The target is a DUF7660 domain-containing protein from Actinomycetes: MELEDRAGNVRTRQDLAELLGLLAQDCAQHGDEWENPTLERYLEAMAAWVASMASLYRNRGQEPPESPSWELCARMLLAARNYE

The starting binder is a nanobody: QVQLQESGGGLVQAGGSLRLSCTASGRRLSRRAIGWFRQAPGKEREFVATVLWSGGSTDYADSVKGRFTISRDNAKNTVYLQMNSLKPEDTAVYYCAAAHRRDTRNIYAFYYWGQGTQVTVSS

Co-folded model of the target and the binder:
């Protein structure tokens, strides 16, 4: 199951903790496939994604979430791997 | 960034054909997957097809397999969607989108989007 598919099932803090563990493993094993595999680049990408989040949702035909959620946190963490 | 522009939409009778084009520009296109999604009024945007920019590997939604073909022309930085045997159910705005690599049909993996082109299939 792809990490993006798993993110859709993240509903609790325990689900997010599990996803973070999988994400750390993905970085260790497949980090050369990430656009942003270093801590600095990853955090910069996350900041950019959060700053652009409303338009990113609207650009794919969705309304941005009105409030934070565990799923939103999961989406942010996954996007930062490759968002520029 | 990646910029995407769709063209080729229009009105066509059921059973007919259209070819959509998506011209891409931007950094690291060779590391991208380019895909098509569509959205009918009142419905969520859904996956149609993808192609890897490098290598040409493709994937299709079940609802379009055998009728739609995605292809690319790297010299023109353009991806095509050939749509044959069109049905009224194919009526939608079609969007070109770009993701990093082709490992998913998941809309959340596509960060860059075109403006859309309308396809209307009449009976």
């Amino acid at each position: 199951m792809e990490l993006e598919d798993r993110a859709g099932n993240v509903r609790t803090r325990q689900d997010l903790a599990e996803l973070l563990g999988l994400l750390a493993q993905d970085c260790a094993q497949h980090g050369d496939e990430w656009e942003n595999p270093t801590l600095e680049r990853y955090l910069e990408a996350m900041a950019a994604w959060v700053a652009s989040m409303a338009s990113l949702y609207r650009n794919r035909g969705q309304e941005p979430p009105e409030s934070p959620s565990w799923e939103l946190c999961a989406r942010m963490l996954l996007a930062a791997r490759n968002y520029e | 960034q990646v910029q995407l522009q769709e063209s080729g939409g229009g009105l066509v009778q059921a059973g007919g054909s259209l070819r959509l084009s998506c011209t891409a520009s931007g950094r690291r296109l060779s590391r991208r997957a380019i895909g098509w999604f569509r959205q009918a009024p009142g419905k969520e945007r859904e996956f149609v097809a993808t192609v890897l920019w490098s290598g040409g590997s493709t994937d299709y939604a079940d609802s379009v397999k055998g009728r739609f073909t995605i292809s690319r022309d790297n010299a023109k930085n353009t991806v095509y969607l050939q749509m044959n045997s069109l049905k009224p159910e194919d009526t939608a705005v079609y969007y070109c989108a770009a993701a990093h690599r082709r490992d998913t049909r998941n809309i959340y993996a596509f960060y860059y989007w075109g403006q859309g082109t309308q396809v209307t299939v009449s009976s």

The target site mixes acidic residues (Glu4, Asp5, Glu33, Glu35, Glu84) with packing surfaces around Tyr57, Arg60 and Arg75 and around Ala79, Asn82 and Tyr83. The nanobody reaches it mainly through its CDR3 loop, with help from CDR1 and the framework. Numbering is sequential along each chain, and mutations are always in the binder. All structures and effects on binding are computed rather than measured.

What do Tyr108Arg and Tyr111Phe do in CDR3?

Prediction: They are predicted to weaken binding greatly. Binder Tyr108 rests against target Tyr57, Arg60 and Arg75, and binder Tyr111 against target Ala79, Asn82 and Tyr83. The variant has no reliable pose, but an arginine placed among arginines would plausibly be repelled.

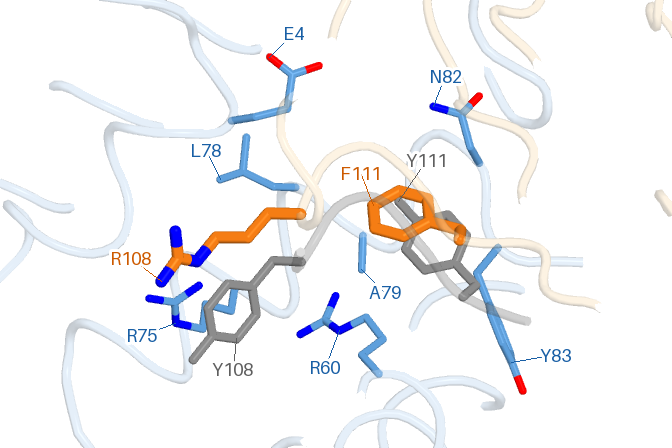
Tyr108Arg and Tyr111Phe near target Arg60, Arg75 and Tyr83, with old side chains gray, new ones orange and target residues blue. Throughout, dashed lines are the polar contacts of just the one model drawn; a bond that most other predictions lack is treated as absent in the text.

How about Tyr108Asp with Tyr111Lys?

Prediction: This pair is predicted to be very harmful, leaving the binder's placement uncertain. Aspartate complements the target's arginines in charge, but cannot cover them as a ring does. Lysine, meanwhile, would bring a charge beside the target's nonpolar Ala79.

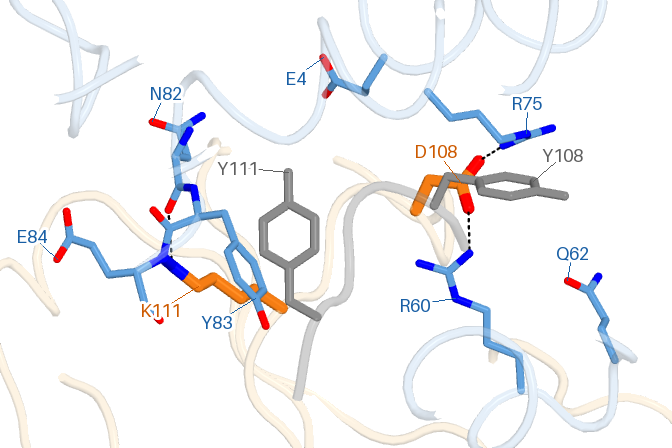
Tyr108Asp and Tyr111Lys with target Arg60, Arg75, Asn82 and Tyr83.

What happens with Arg28His and Ile107Asn?

Prediction: Binding is predicted to weaken sharply. The binder's Arg28, in CDR1, forms a salt bridge with target Glu35, while its Ile107 leans on target Arg60. No dependable pose emerges; losing the charge, the nonpolar contact or both could be responsible.

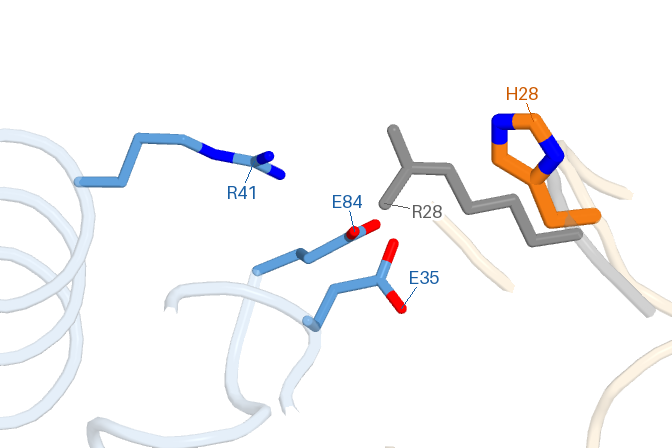
Arg28His laid onto the earlier design's pose, near target Glu35, Arg41 and Glu84.

How do Ile107Thr, Tyr111Ile and Tyr112Phe fare together?

Prediction: They are predicted to be strongly harmful. Phenylalanine lacks the hydroxyl of binder Tyr112, a residue that hydrogen-bonds to the backbone of target Glu84. The other mutations shrink side chains facing target Arg60 and Tyr83. Any new contacts are too uncertain to interpret.

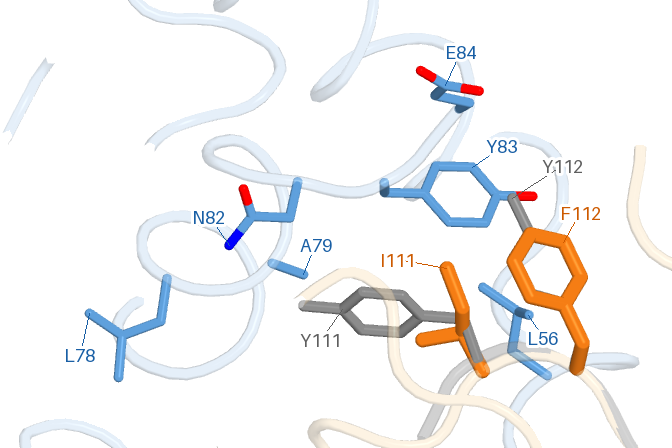
Tyr111Ile and Tyr112Phe laid onto the earlier design's pose, beside target Ala79, Tyr83 and Glu84.

What about Asn106Ile, Ile107Pro and Tyr111Leu?

Prediction: These are predicted to weaken binding severely, with no trustworthy pose. Isoleucine cannot reproduce the side-chain hydrogen bond from binder Asn106 to target Asp5, and proline may distort the loop where it meets target Arg60.

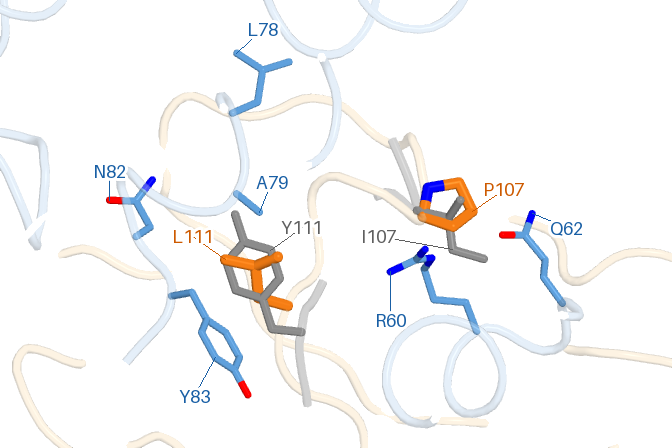
Ile107Pro and Tyr111Leu with target Arg60, Ala79 and Tyr83.

Where do His100Pro and Tyr108Glu lead?

Prediction: The pair is predicted to be harmful. Binder His100 hydrogen-bonds to the backbone of target Glu33 and touches target Glu35 and Asn82. The variant cannot be placed reliably, but proline cannot donate that bond, and glutamate lacks tyrosine's flat face.

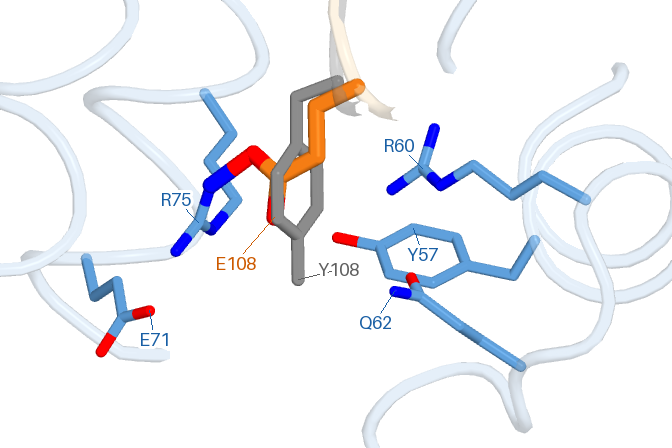
Tyr108Glu among target Tyr57, Arg60, Glu71 and Arg75.

What is the effect of Arg28Asn with His100Gln?

Prediction: They are predicted to weaken binding. Both original residues contact target Glu35. Their replacements stay polar, but neutral amides cannot form a salt bridge, which may matter here. The new pose is too doubtful to confirm that.

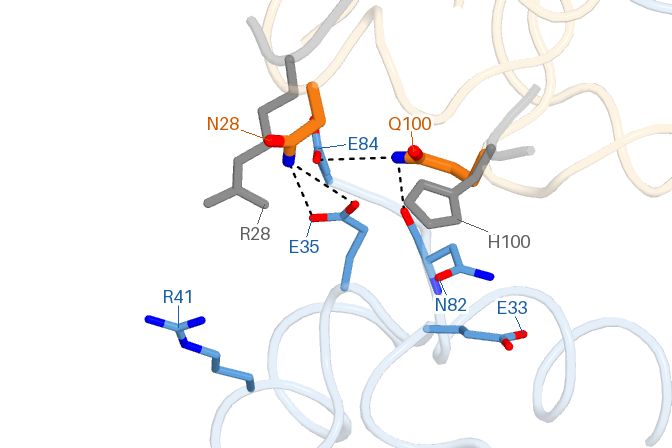
Arg28Asn and His100Gln near target Glu33, Glu35 and Asn82.

What happens when Ile107Thr is paired with Tyr108Ile?

Prediction: The combination is predicted to be very harmful. Binder Ile107 and Tyr108 both lie against target Arg60, and the tyrosine also reaches target Tyr57 and Arg75. Threonine is smaller and more polar than the residue it replaces, while isoleucine offers nonpolar bulk but no flat ring. Poorer coverage of this patch is a plausible cause, though where the variant sits is uncertain.

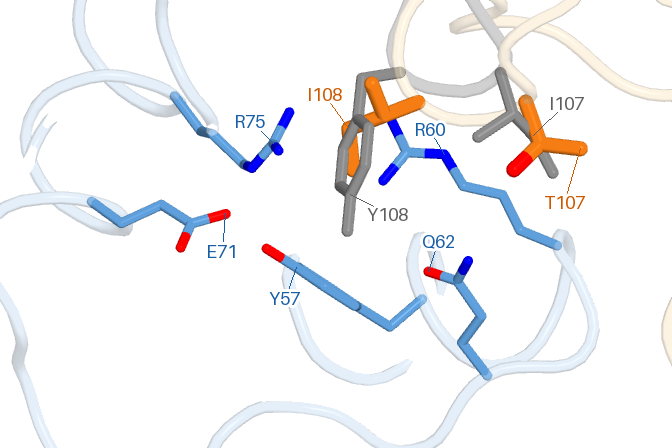
Ile107Thr and Tyr108Ile near target Tyr57, Arg60, Gln62 and Arg75.

How does the binder respond to Tyr108Trp and Tyr111Met?

Prediction: The pair is predicted to strengthen binding, and this variant replaces the start as the best design so far. Tryptophan keeps the contacts with target Tyr57, Arg60 and Arg75 and adds Gln62, while methionine touches only target Ala79.

The backbone at binder Ile107 and Phe110 gains hydrogen bonds to target Arg60, although other contacts disappear, including the salt bridge from binder Arg31 to target Glu35. A better-seated loop may explain the gain, but neither mutation can be credited alone.

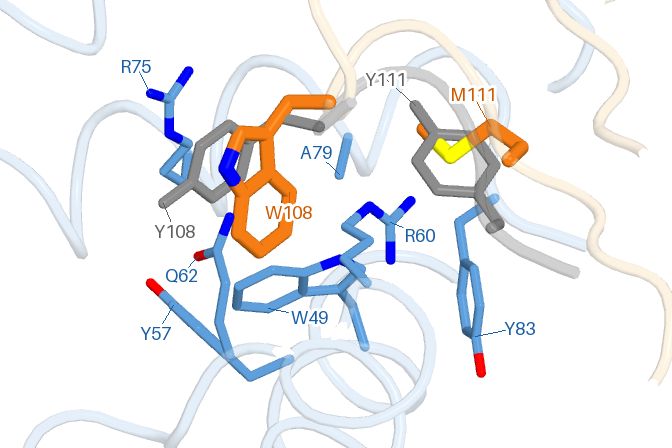
Tyr108Trp and Tyr111Met with target Tyr57, Arg60, Gln62, Arg75 and Ala79.

What do Arg32Tyr and Tyr112Asn change?

Prediction: They are predicted to be harmless but bring no clear gain, so neither is kept. Binder position 32 trades salt bridges with target Glu35 and Glu84 for a hydrogen bond to Glu84. The shorter binder Asn112 loses tyrosine's hold on that same glutamate, suggesting that these contacts have some slack.

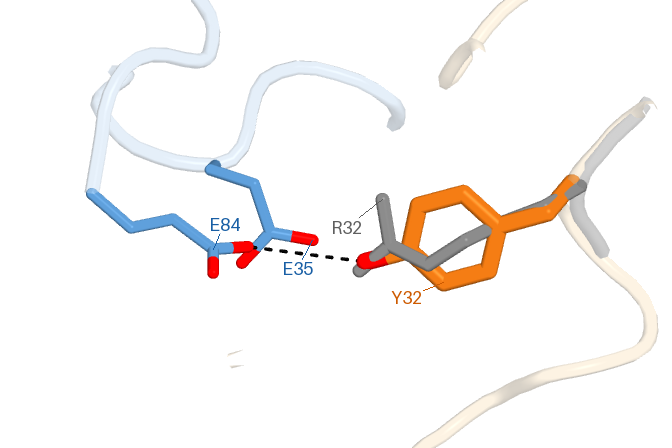
Arg32Tyr beside target Glu35 and Glu84.

What if Arg32Tyr comes with Asp103Ala and Thr104Tyr?

Prediction: This combination is predicted to be helpful, and all of it is carried forward. Binder positions 103 and 104 previously had no steady contact. Now Tyr104 lies against target Glu2 and makes a backbone hydrogen bond with it, while Ala103 just grazes it.

Binder position 32 loses its salt bridges, as does binder Arg28, but binder Arg102 gains one with target Glu33. Removing an aspartate may also suit these acidic surroundings.

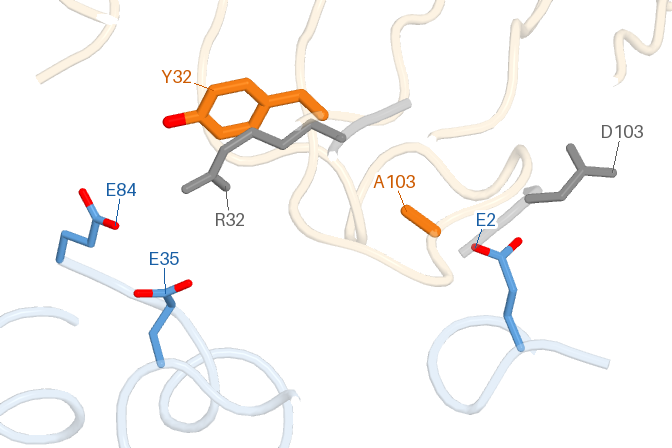
Arg32Tyr and Asp103Ala with target Glu2, Glu35 and Glu84.

What comes of Ala33Leu and Trp108Tyr?

Prediction: Binding is predicted to strengthen, making this the best design so far. The restored tyrosine gives up tryptophan's contact with target Glu4 but keeps Tyr57, Arg60, Gln62 and Arg75. Binder position 33 has no steady target contact before or after, yet nearby Arg31 gains salt bridges to target Glu35 and Glu84. Leucine might reposition CDR1, though the contacts do not establish the cause.

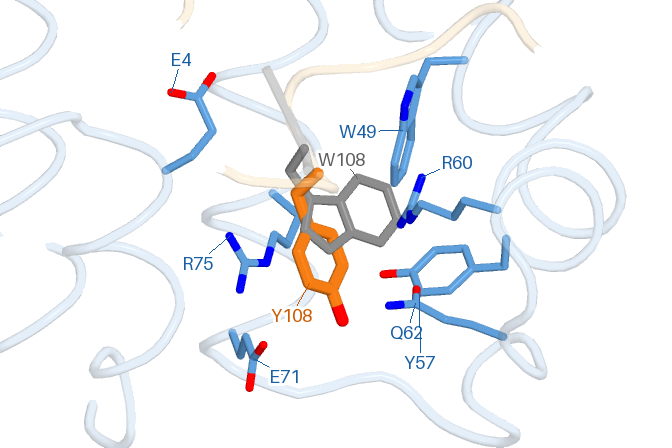
Trp108Tyr among target Glu4, Tyr57, Arg60, Gln62 and Arg75.

How do Arg102Ile, Ile107Tyr and Tyr108Val perform?

Prediction: They are predicted to be very harmful, and no convincing pose remains. Binder Arg102 forms salt bridges with target Asp26 and Glu33, which isoleucine cannot do. The other mutations add bulk beside target Arg60 while removing the ring that meets target Tyr57 and Arg75.

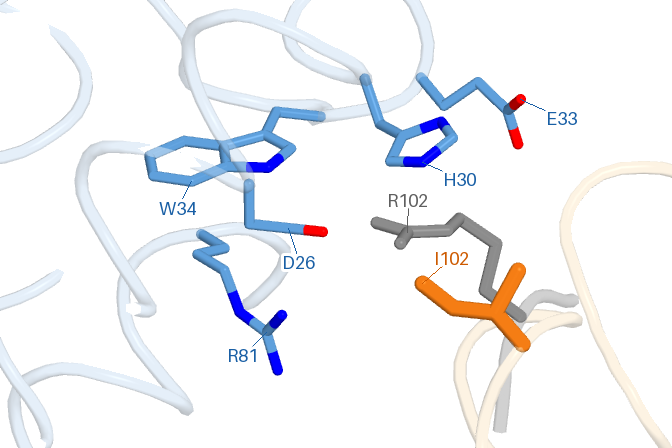
Arg102Ile laid onto the earlier design's pose, near target Asp26, His30 and Glu33.

What about Tyr32Phe with Tyr108Pro?

Prediction: Together they are predicted to weaken binding greatly. In the best design so far, binder Tyr32 hydrogen-bonds to target Glu84, and phenylalanine has no hydroxyl to offer. Proline removes the aromatic face at binder position 108 and may bend CDR3, though the resulting geometry is uncertain.

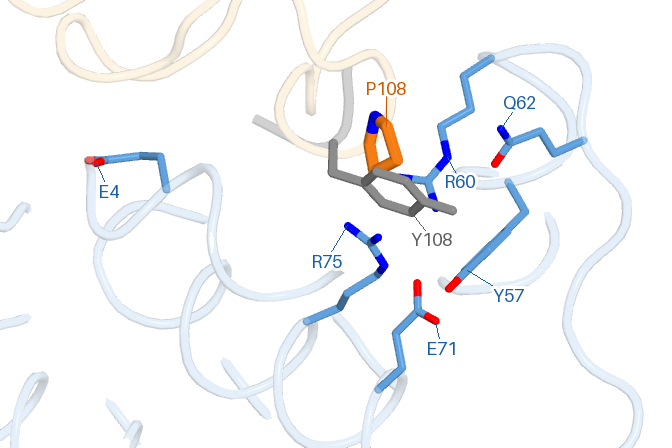
Tyr108Pro with target Tyr57, Arg60 and Arg75.

What follows from Arg102Tyr, Tyr104Glu and Tyr108Gln?

Prediction: This trial is predicted to be strongly harmful and yields no reliable placement. Likely costs include the lost salt bridges to target Asp26 and Glu33, a negative charge next to target Glu2, and the missing ring against target Arg60.

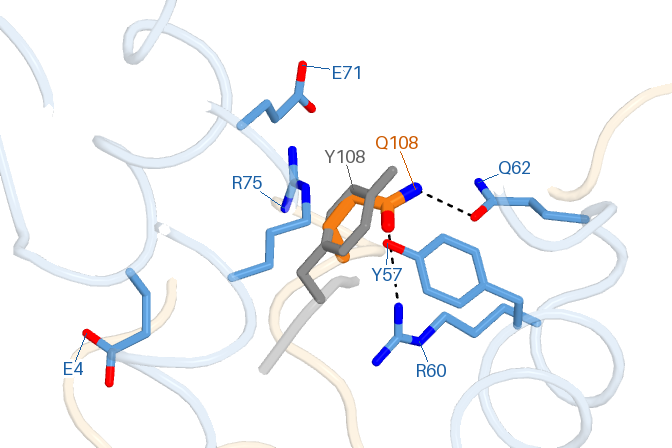
Tyr108Gln near target Tyr57, Arg60, Gln62 and Arg75.

How do Tyr104Arg and Asn106Ile affect the interface?

Prediction: They are predicted to weaken binding by a large margin. Arginine still touches target Glu2 but forms no salt bridge, and both binder positions lose their backbone hydrogen bonds with that residue. Isoleucine rests on target Glu4 and Asp5 without asparagine's hydrogen bond to Asp5. This acidic patch appears to need well-placed polar partners as well as contact.

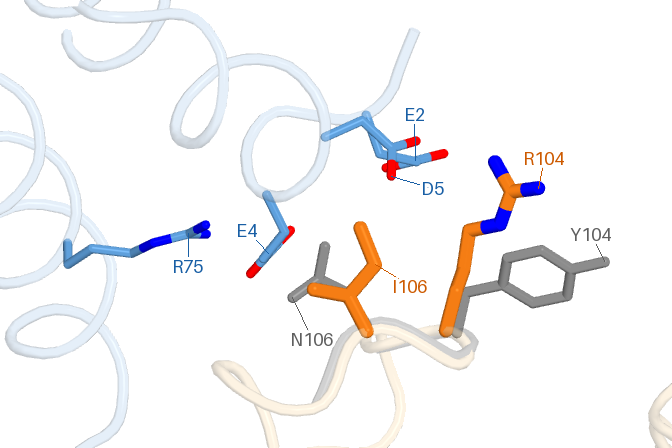
Tyr104Arg and Asn106Ile with target Glu2, Glu4 and Asp5.

The best design overall carries Arg32Tyr, Ala33Leu, Asp103Ala, Thr104Tyr and Tyr111Met, and is predicted to bind far better than the start, with a confidently modelled interface: QVQLQESGGGLVQAGGSLRLSCTASGRRLSRYLIGWFRQAPGKEREFVATVLWSGGSTDYADSVKGRFTISRDNAKNTVYLQMNSLKPEDTAVYYCAAAHRRAYRNIYAFMYWGQGTQVTVSS

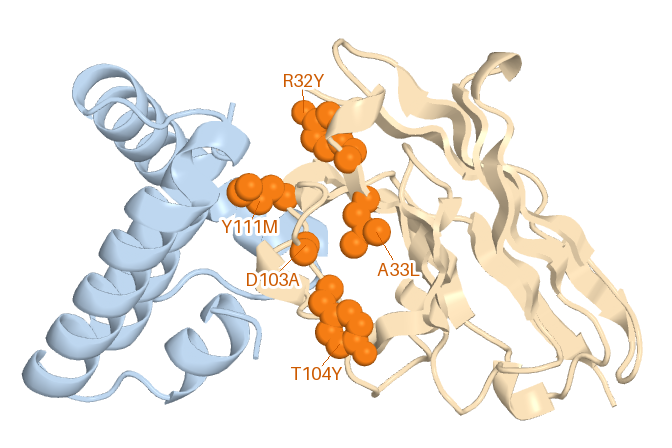
The final complex, with the target pale blue, the binder pale orange and side chains that differ from the start as orange spheres.

The predictions favor an aromatic ring at binder position 108, against target Tyr57, Arg60 and Arg75, supported by binder Ile107 and Met111. Around that core, they favor partners for the target's acids: binder Arg102 for Asp26 and Glu33, binder Arg31 for Glu35 and Glu84, and hydrogen bonds from binder His100, Tyr104 and Asn106. Binder positions 32 and 112 look more tolerant.

Because mutations always come in groups, these assignments are inferences. The predictions argue against nonaromatic residues at position 108, prolines at CDR3 contacts, and nonpolar replacements for the binder's Arg102 or Asn106.